# Side-chain changes in a minibinder against a cupin domain

The site on this target, a cupin type-2 domain-containing protein from Dikarya, poses a mixed chemical problem. Strands supply charged arginines, while the surrounding loops and C-terminal tail offer proline rings, hydrophobic side chains and scattered polar groups. A binder must accommodate both kinds of surface, and here the starting point is a helical minibinder of 94 residues. All structures and binding effects described are computed, and none has been tested experimentally.

Target sequence: MASATPDKPSVKRTILQSLPIPEFPGWESRLVLFEYPPGVAAPVHNHPVAGTGFVLEGNVASQWEGKEVELYTKGDTFVDWGTTMHLRSENTSQTEWLKFIISYVIKVGQPNVNF

Starting binder sequence: GRRLSADEIELLGFESLRPFSFSDPREARAAFPAFFRRVLRERGYSPAELSERRFSREEAVSLAREVYREMAAFGFLPGEGVSEALRRFAEAVQ

The predicted pose of the binder on its target:
């Protein structure tokens, strides 16, 4: 293959589970795994819905608009504040991966990002 | 040169992603249009303007590049897949 500029490392996301909620047709409980390579940060964003997170591995620096910077590590839970702007979401290690899961209730097929 | 509507860019942008495996095909189908609408808004296009707007091939490729990079940054597309998605898009709008 000829010389090409490599694409940058980026967040990996995997939907681990989608569970329809019979009481709320068109909605599901969605469990998503996020994996940040060393030193990677997600761009500024928000989400259409709130969620509950759990850190599986590594360290994250997280900041939501109007709140202090929060530091989480393996075993910690955290809140995804939904439509509040997520100003910082960063793997602070230059050598280790960050892995966390977030569970949220969302419309089937709706991407969990806003801007 | 070829001129494209916003609807054509949206369709071809999604179609250029079909070789990639996604965790949820419904979310994947929604992702390109969602990011594309954001990119258009950030560039200042109004909905009324978009109904009549036609884009050059160069403009369409520029828009798609931005969309694919944003999708990758949020994990909707593997980072190493941005170049291939864009290559397929550029070919499709040729």
């Amino acid at each position: 293959m000829a010389s090409a500029t490599p694409d940058k490392p980026s967040v990996k996301r995997t939907i681990l589970q989608s569970l329809p909620i019979p009481e709320f047709p068109g909605w599901e409980s969605r469990l998503v795994l996020f994996e940040y390579p060393p030193g990677v940060a997600a761009p500024v964003h928000n989400h259409p819905v709130a969620g509950t997170g759990f850190v599986l591995e590594g360290n994250v620096a997280s900041q939501w608009e109007g709140k202090e910077v929060e530091l989480y590590t393996k075993g910690d839970t955290f809140v995804d504040w939904g439509t509040t702007m997520h100003l910082r979401s960063e793997n602070t290690s230059q050598t280790e991966w960050l892995k966390f899961i977030i569970s949220y209730v969302i419309k089937v097929g709706q991407p969990n990002v806003n801007f | 040169g070829r001129r494209l509507s916003a609807d054509e860019i949206e369709l071809l942008g999604f179609e250029s992603l079909r070789p990639f495996s996604f965790s949820d095909p419904r979310e994947a189908r929604a992702a390109f249009p969602a990011f594309f609408r954001r990119v258009l808004r950030e560039r200042g296009y109004s909905p009324a303007e978009l109904s009549e707007r036609r884009f050059s091939r160069e403009e369409a490729v520029s828009l798609a590049r931005e969309v694919y990079r944003e999708m990758a940054a949020f994990g909707f597309l593997p980072g190493e897949g941005v170049s291939e998605a864009l290559r397929r898009f550029a070919e499709a709008v040729q």

Each mutant is made from the running best, initially the starting design, and compared with it. Changes always refer to binder residues.

## F74M

Binder F74, in helix 4, lies against target P43, H45, V113 and F115. With F74M in place, the target is predicted to be engaged better than by the starting design, and this mutant becomes the running best. M74 keeps target P43 and H45 but gives up V113 and F115. A flexible thioether chain may fit beside the proline and histidine more easily than a rigid phenyl ring.

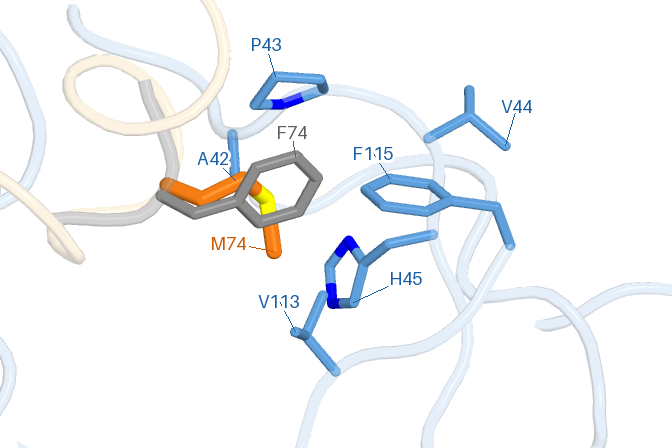
F74M beside target P43, H45, V113 and F115, with the old side chain in gray, the new one in orange and target residues in blue. Only one of the repeated predictions is pictured each time, with dashes for its possible hydrogen bonds; the text follows the consensus of the predictions, so the two can differ.

## F22Q+A34P

Binder F22, in a loop, has no persistent target contact, and A34 in helix 2 only grazes target F115. F22Q+A34P is predicted to strengthen binding, and both changes are carried forward. Q22 now brushes target R13, and P34 brushes V113 and F115. Such light contacts explain little. A more polar loop or a more constrained backbone could help, but neither change can be credited alone.

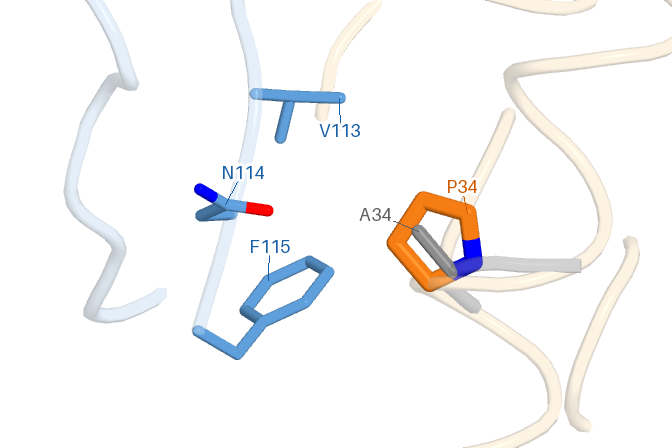
A34P with target V113, N114 and F115.

## F36L+M74F

Binder F36, in helix 2, makes no lasting contact with the target, while M74 rests on target P43 and H45. The computed effect of F36L+M74F is reduced engagement, so the running best stands. L36 also stays off the target, and F74 regains target V113 and F115. The returning ring is the likelier cause, since it undoes the earlier gain at this position.

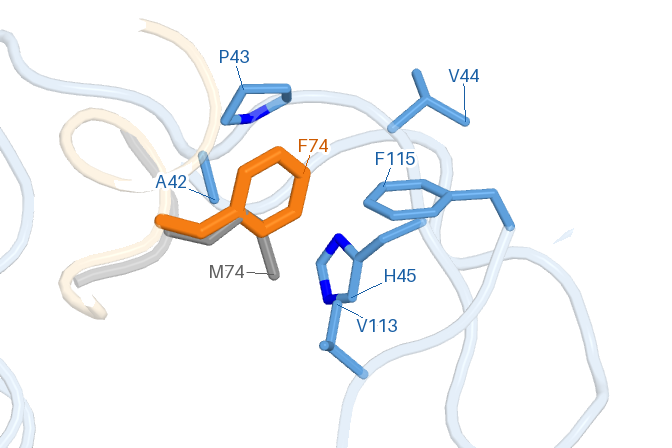
M74F with target P43, H45, V113 and F115.

## G75T+F76I

Both positions lie in the loop after helix 4. Binder G75 lightly touches target V11 and R13, and F76 sits against target R13, P111 and V113. For G75T+F76I, predicted binding is far lower, and the pair is dropped. The mutant has no reliably modeled binding position, so its contacts cannot be assigned. Two β-branched residues may distort a turn that relies on glycine, or the loss of the aromatic ring may be responsible.

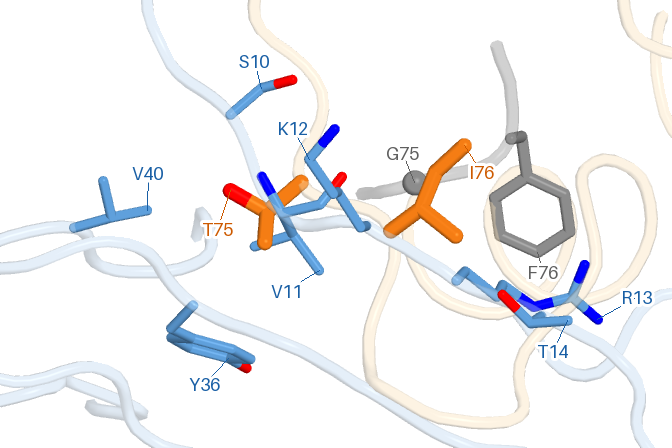
G75T+F76I laid onto the earlier design's pose, near target S10, V11, K12 and R13.

## E42A+E70L

Binder E42, in helix 2, has no stable target contact, and E70 in helix 4 just reaches target P43. With E42A+E70L in place, the target is predicted to be engaged better, making this the running best. A42 remains away from the target, while L70 settles against target P43 and F115. Leucine plausibly suits these nonpolar rings better than a carboxylate does, although a contribution from E42A is not excluded.

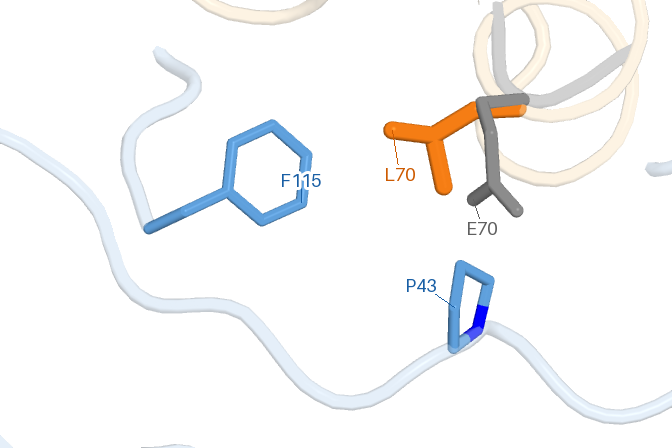
E70L with target P43 and F115.

## R41Y+F76W

Binder R41, in helix 2, skims target F115, and F76 contacts target R13, P111 and V113. R41Y+F76W is predicted to weaken binding greatly and is not kept. Y41 has no steady contact, while W76 meets the same partners as phenylalanine. The contacts do not account for so large a loss. The bulkier indole may fit poorly, but R41Y could also contribute.

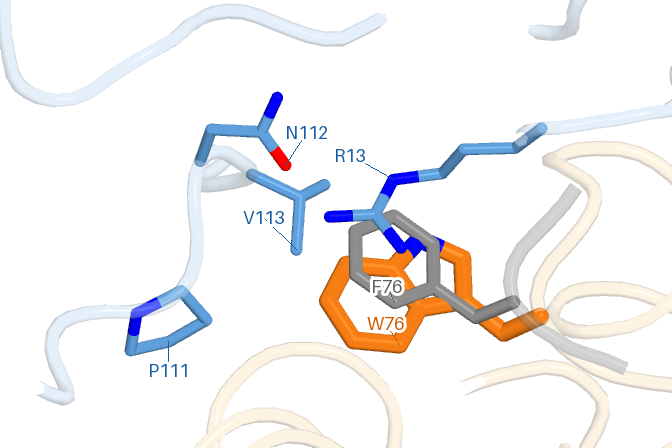
F76W with target R13, P111, N112 and V113.

## F36L+G79A

Binder F36 is off the interface, whereas G79 in helix 5 forms a backbone hydrogen bond to target S10. Computed engagement with F36L+G79A is comparable to that of the running best, which is retained. L36 still makes no contact, and A79 trades the hydrogen bond for faint contacts with target D7, K8 and S10. That bond appears dispensable, unless a gain such as alanine's greater helix propensity offsets its loss.

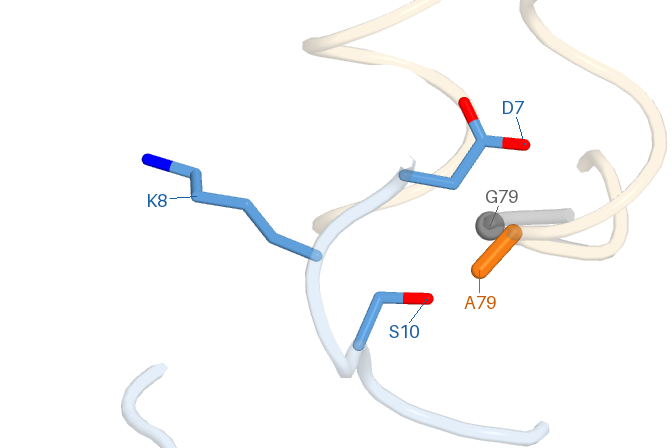
G79A with target D7, K8 and S10.

## R38K+M74F

Binder R38, in helix 2, lies against target F115, and M74 against target P43 and H45. For R38K+M74F, predicted binding is much lower, and neither change is adopted. K38 still meets target F115, and F74 again extends to V113 and F115. Phenylalanine at this position is already suspect. Lysine may add to the cost because it lacks the flat guanidinium group that can stack on an aromatic ring.

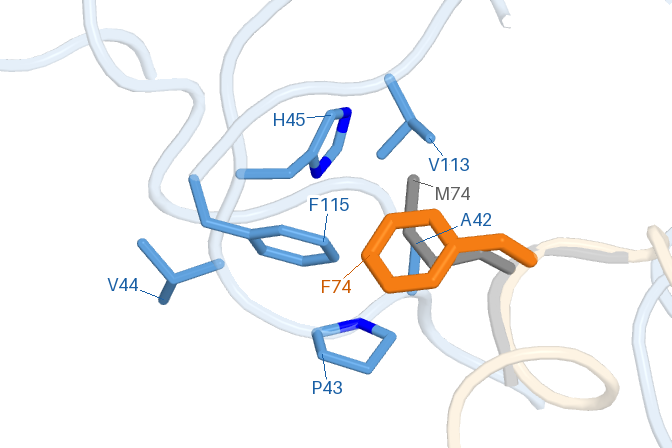
M74F, from the R38K+M74F mutant, with target P43, H45, V113 and F115.

## D24M

Binder D24, a loop residue, rests against target I15. With D24M in place, the target is predicted to be engaged far worse, and aspartate stays. M24 has no persistent contact, and the interface shifts elsewhere. Binder F76 loses target P111 and G79 loses its bond to target S10, while M74 gains target V113 and F115. Aspartate may help shape the loop leading into helix 2, a role that methionine could not fill with its nonpolar side chain.

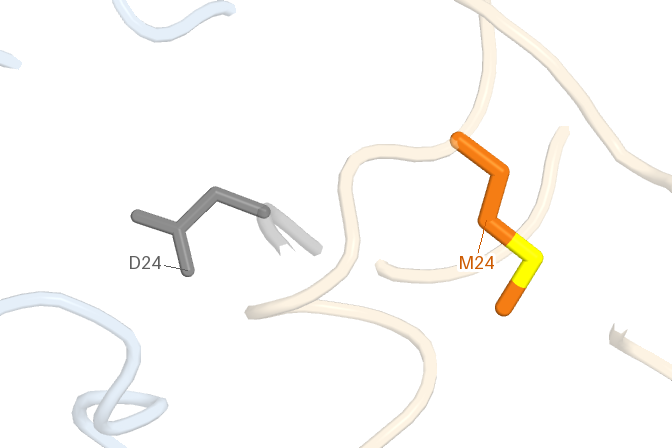
D24M, with the old binder laid onto the new pose and no target residue close enough to be drawn.

## Q22A+E27H+F76L

Binder Q22 brushes target V11, K12 and R13. E27, in helix 2, forms salt bridges with target R13 and R30 and lies against P111, while binder F76 contacts target R13, P111 and V113. Q22A+E27H+F76L is predicted to weaken binding severely and is discarded. No dependable bound arrangement emerges. Removing both the negative charge and the phenyl ring beside target R13 probably undermines this region, though the individual costs cannot be separated.

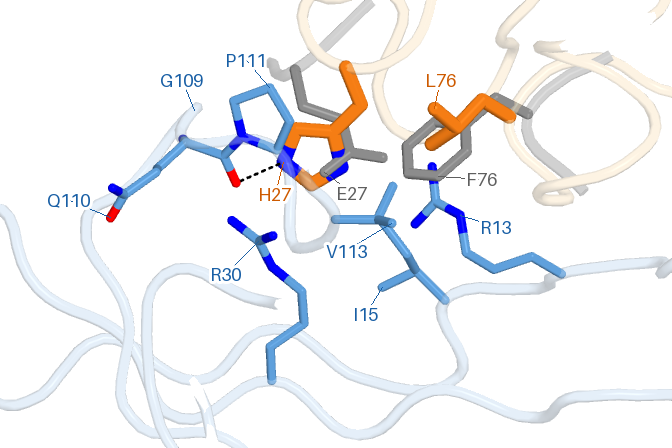
E27H and F76L with target R13, R30, P111 and V113.

## M74F

Binder M74 contacts target P43 and H45 in the running best. The computed effect of M74F alone is reduced engagement, so methionine is retained. F74 once more adds target V113 and F115. This isolated reversal shows that touching more of the target need not help, and it supports the inference that the ring fits less well. The larger loss with R38K+M74F on the same parent suggests that R38K carries a cost of its own.

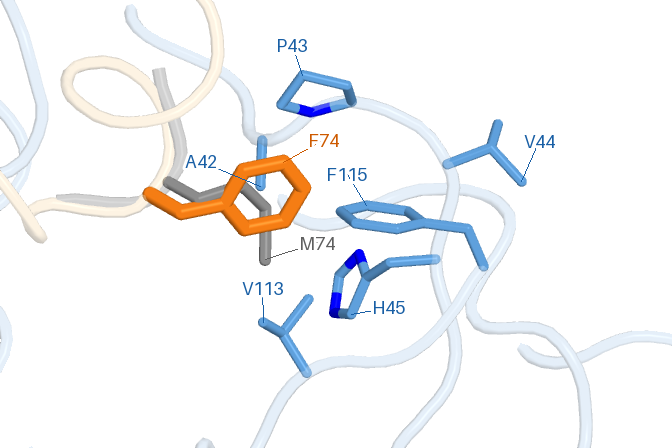
The single change M74F with target P43, H45, V113 and F115.

## V67A+G79A

Binder V67, in helix 4, has no steady target contact, and the G79 backbone bonds to target S10. For V67A+G79A, predicted binding is lower, and the running best is unchanged. A67 stays off the target and A79 only grazes target S10. As with D24M, binder M74 gains target V113 and F115 while F76 loses P111. Because G79A was tolerated alongside F36L, the shortened side chain at 67 is the likelier cause, perhaps through looser packing within the binder.

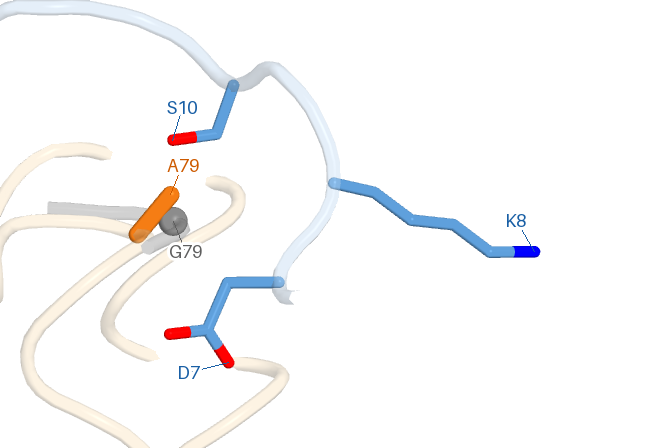
G79A, from the V67A+G79A mutant, with target D7, K8 and S10.

## R26T+E52R+G79A

Binder R26, in helix 2, hydrogen-bonds to target S18, forms a salt bridge with E28 and touches V108. Binder E52 in helix 3 is off the interface, and G79 bonds to target S10. With R26T+E52R+G79A in place, the target is predicted to be engaged better, and all three changes enter the running best. T26 sits against target G109, R52 makes no contact, and A79 lightly touches target D7, K8 and S10. A compact threonine may let helix 2 approach the target's tail, outweighing the lost polar interactions, but its effect is not isolated.

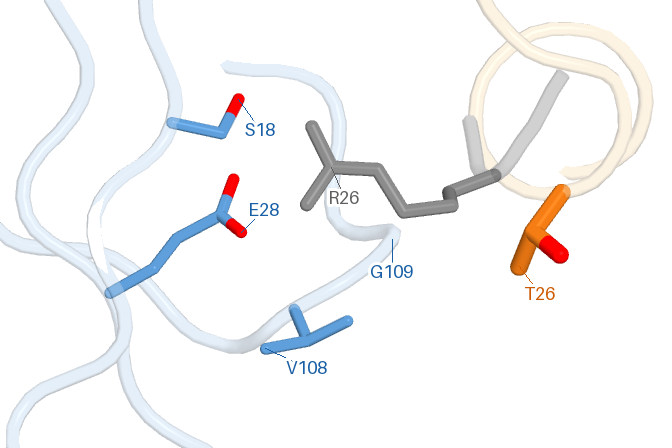
R26T with target S18, E28, V108 and G109.

## L86A

Binder L86, in helix 5, has no lasting contact with the target. L86A is predicted to weaken binding, so leucine stays. A86 makes no contact either, yet binder S23 loses a hydrogen bond to target R13 and T26 leaves target G109. Leucine probably supports the binder's fold, so that trimming it disturbs distant interface residues.

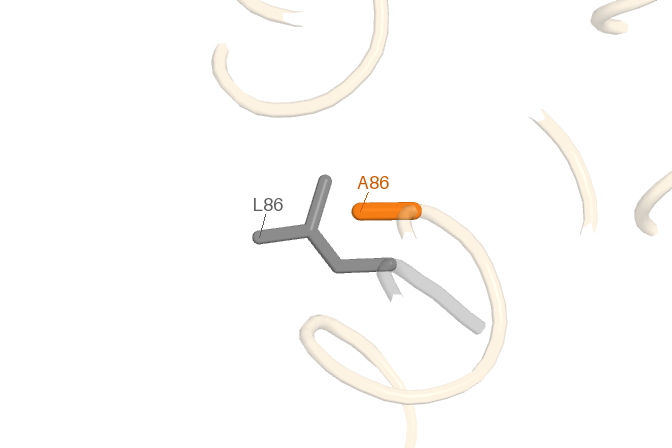
L86A, with no target residue close enough to be drawn.

## Y45F+S51E

Neither binder Y45, in a loop, nor S51, in helix 3, touches the target consistently. Computed engagement is reduced with Y45F+S51E, and the pair is set aside. Both new residues remain off the interface, but the bond from binder S23 to target R13 disappears. Each change removes a hydroxyl that might stabilize the binder internally, although the contacts do not identify a cause.

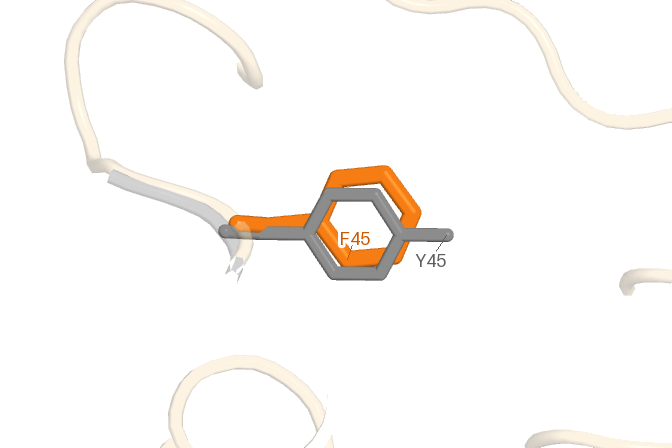
Y45F, with no target residue close enough to be drawn.

## E10R+T26L

Binder E10, in helix 1, has no stable target contact, and T26 rests against target G109. For E10R+T26L, predicted binding is lower, and neither change is kept. R10 stays off the target and L26 only skims G109. Binder E27 also loses target G109, while V82 gains target P6. Leucine, like the earlier arginine, may be too long for a close approach here, though the charge reversal at position 10 could also matter.

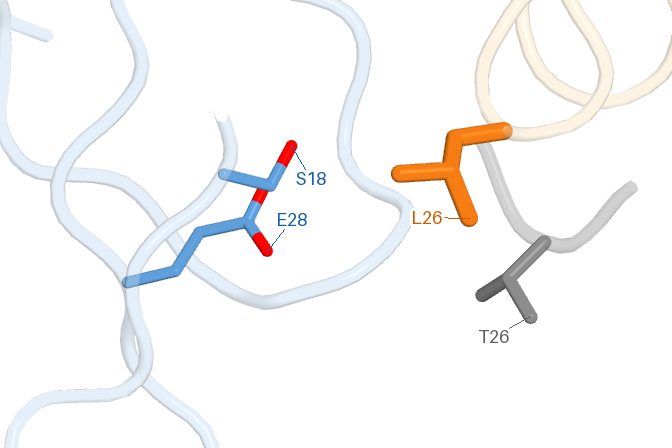
T26L near target S18 and E28, with the old binder laid onto the new pose.

## The final design

The best design overall is the mutant obtained with R26T+E52R+G79A. It differs from the start by F22Q+R26T+A34P+E42A+E52R+E70L+F74M+G79A. It is predicted to bind far better than the starting design, and its interface is modeled with confidence.

Final binder sequence: GRRLSADEIELLGFESLRPFSQSDPTEARAAFPPFFRRVLRARGYSPAELSRRRFSREEAVSLAREVYRLMAAMGFLPAEGVSEALRRFAEAVQ

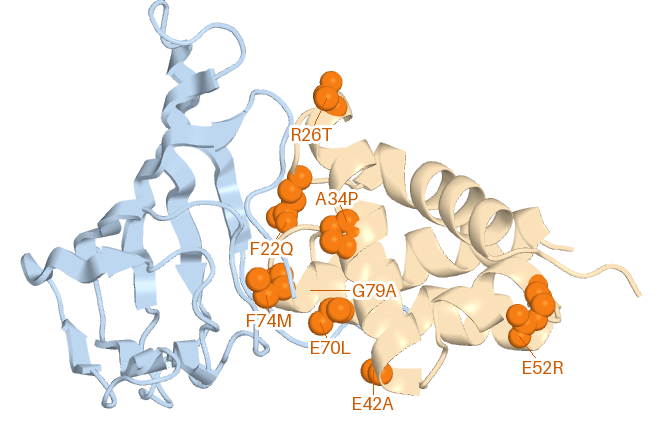
The whole final complex, with the target in pale blue, the binder in pale orange and side chains that differ from the start as orange spheres.

## What this target wants from a binder

Around target R13 and R30, the predictions favor an acidic residue at binder position 27, supported by a hydrogen bond from S23 to R13. They also favor keeping phenylalanine at binder position 76, against target R13, P111 and V113. Every mutant replacing E27 or F76 fares far worse, although each carries other changes too.

Around target P43, H45 and F115, the favored surface is aliphatic, with leucine at binder position 70, alanine at 73 and methionine at 74. The preference for methionine over phenylalanine is the best-supported result. Along the target's tail, a compact T26 meets G109, binder A30 and A31 meet P111, and binder F35 and R38 meet F115. Binder S83 and the A72 backbone add hydrogen bonds to target D7 and S10, respectively.

The predictions argue against methionine in place of binder D24 and against trimming L86. With less certainty, they disfavor branching in the loop at 75 and 76, lysine at 38, long side chains at 26 and alanine at 67. Overall, they favor close fit and a well-supported binder fold over simply adding contacts.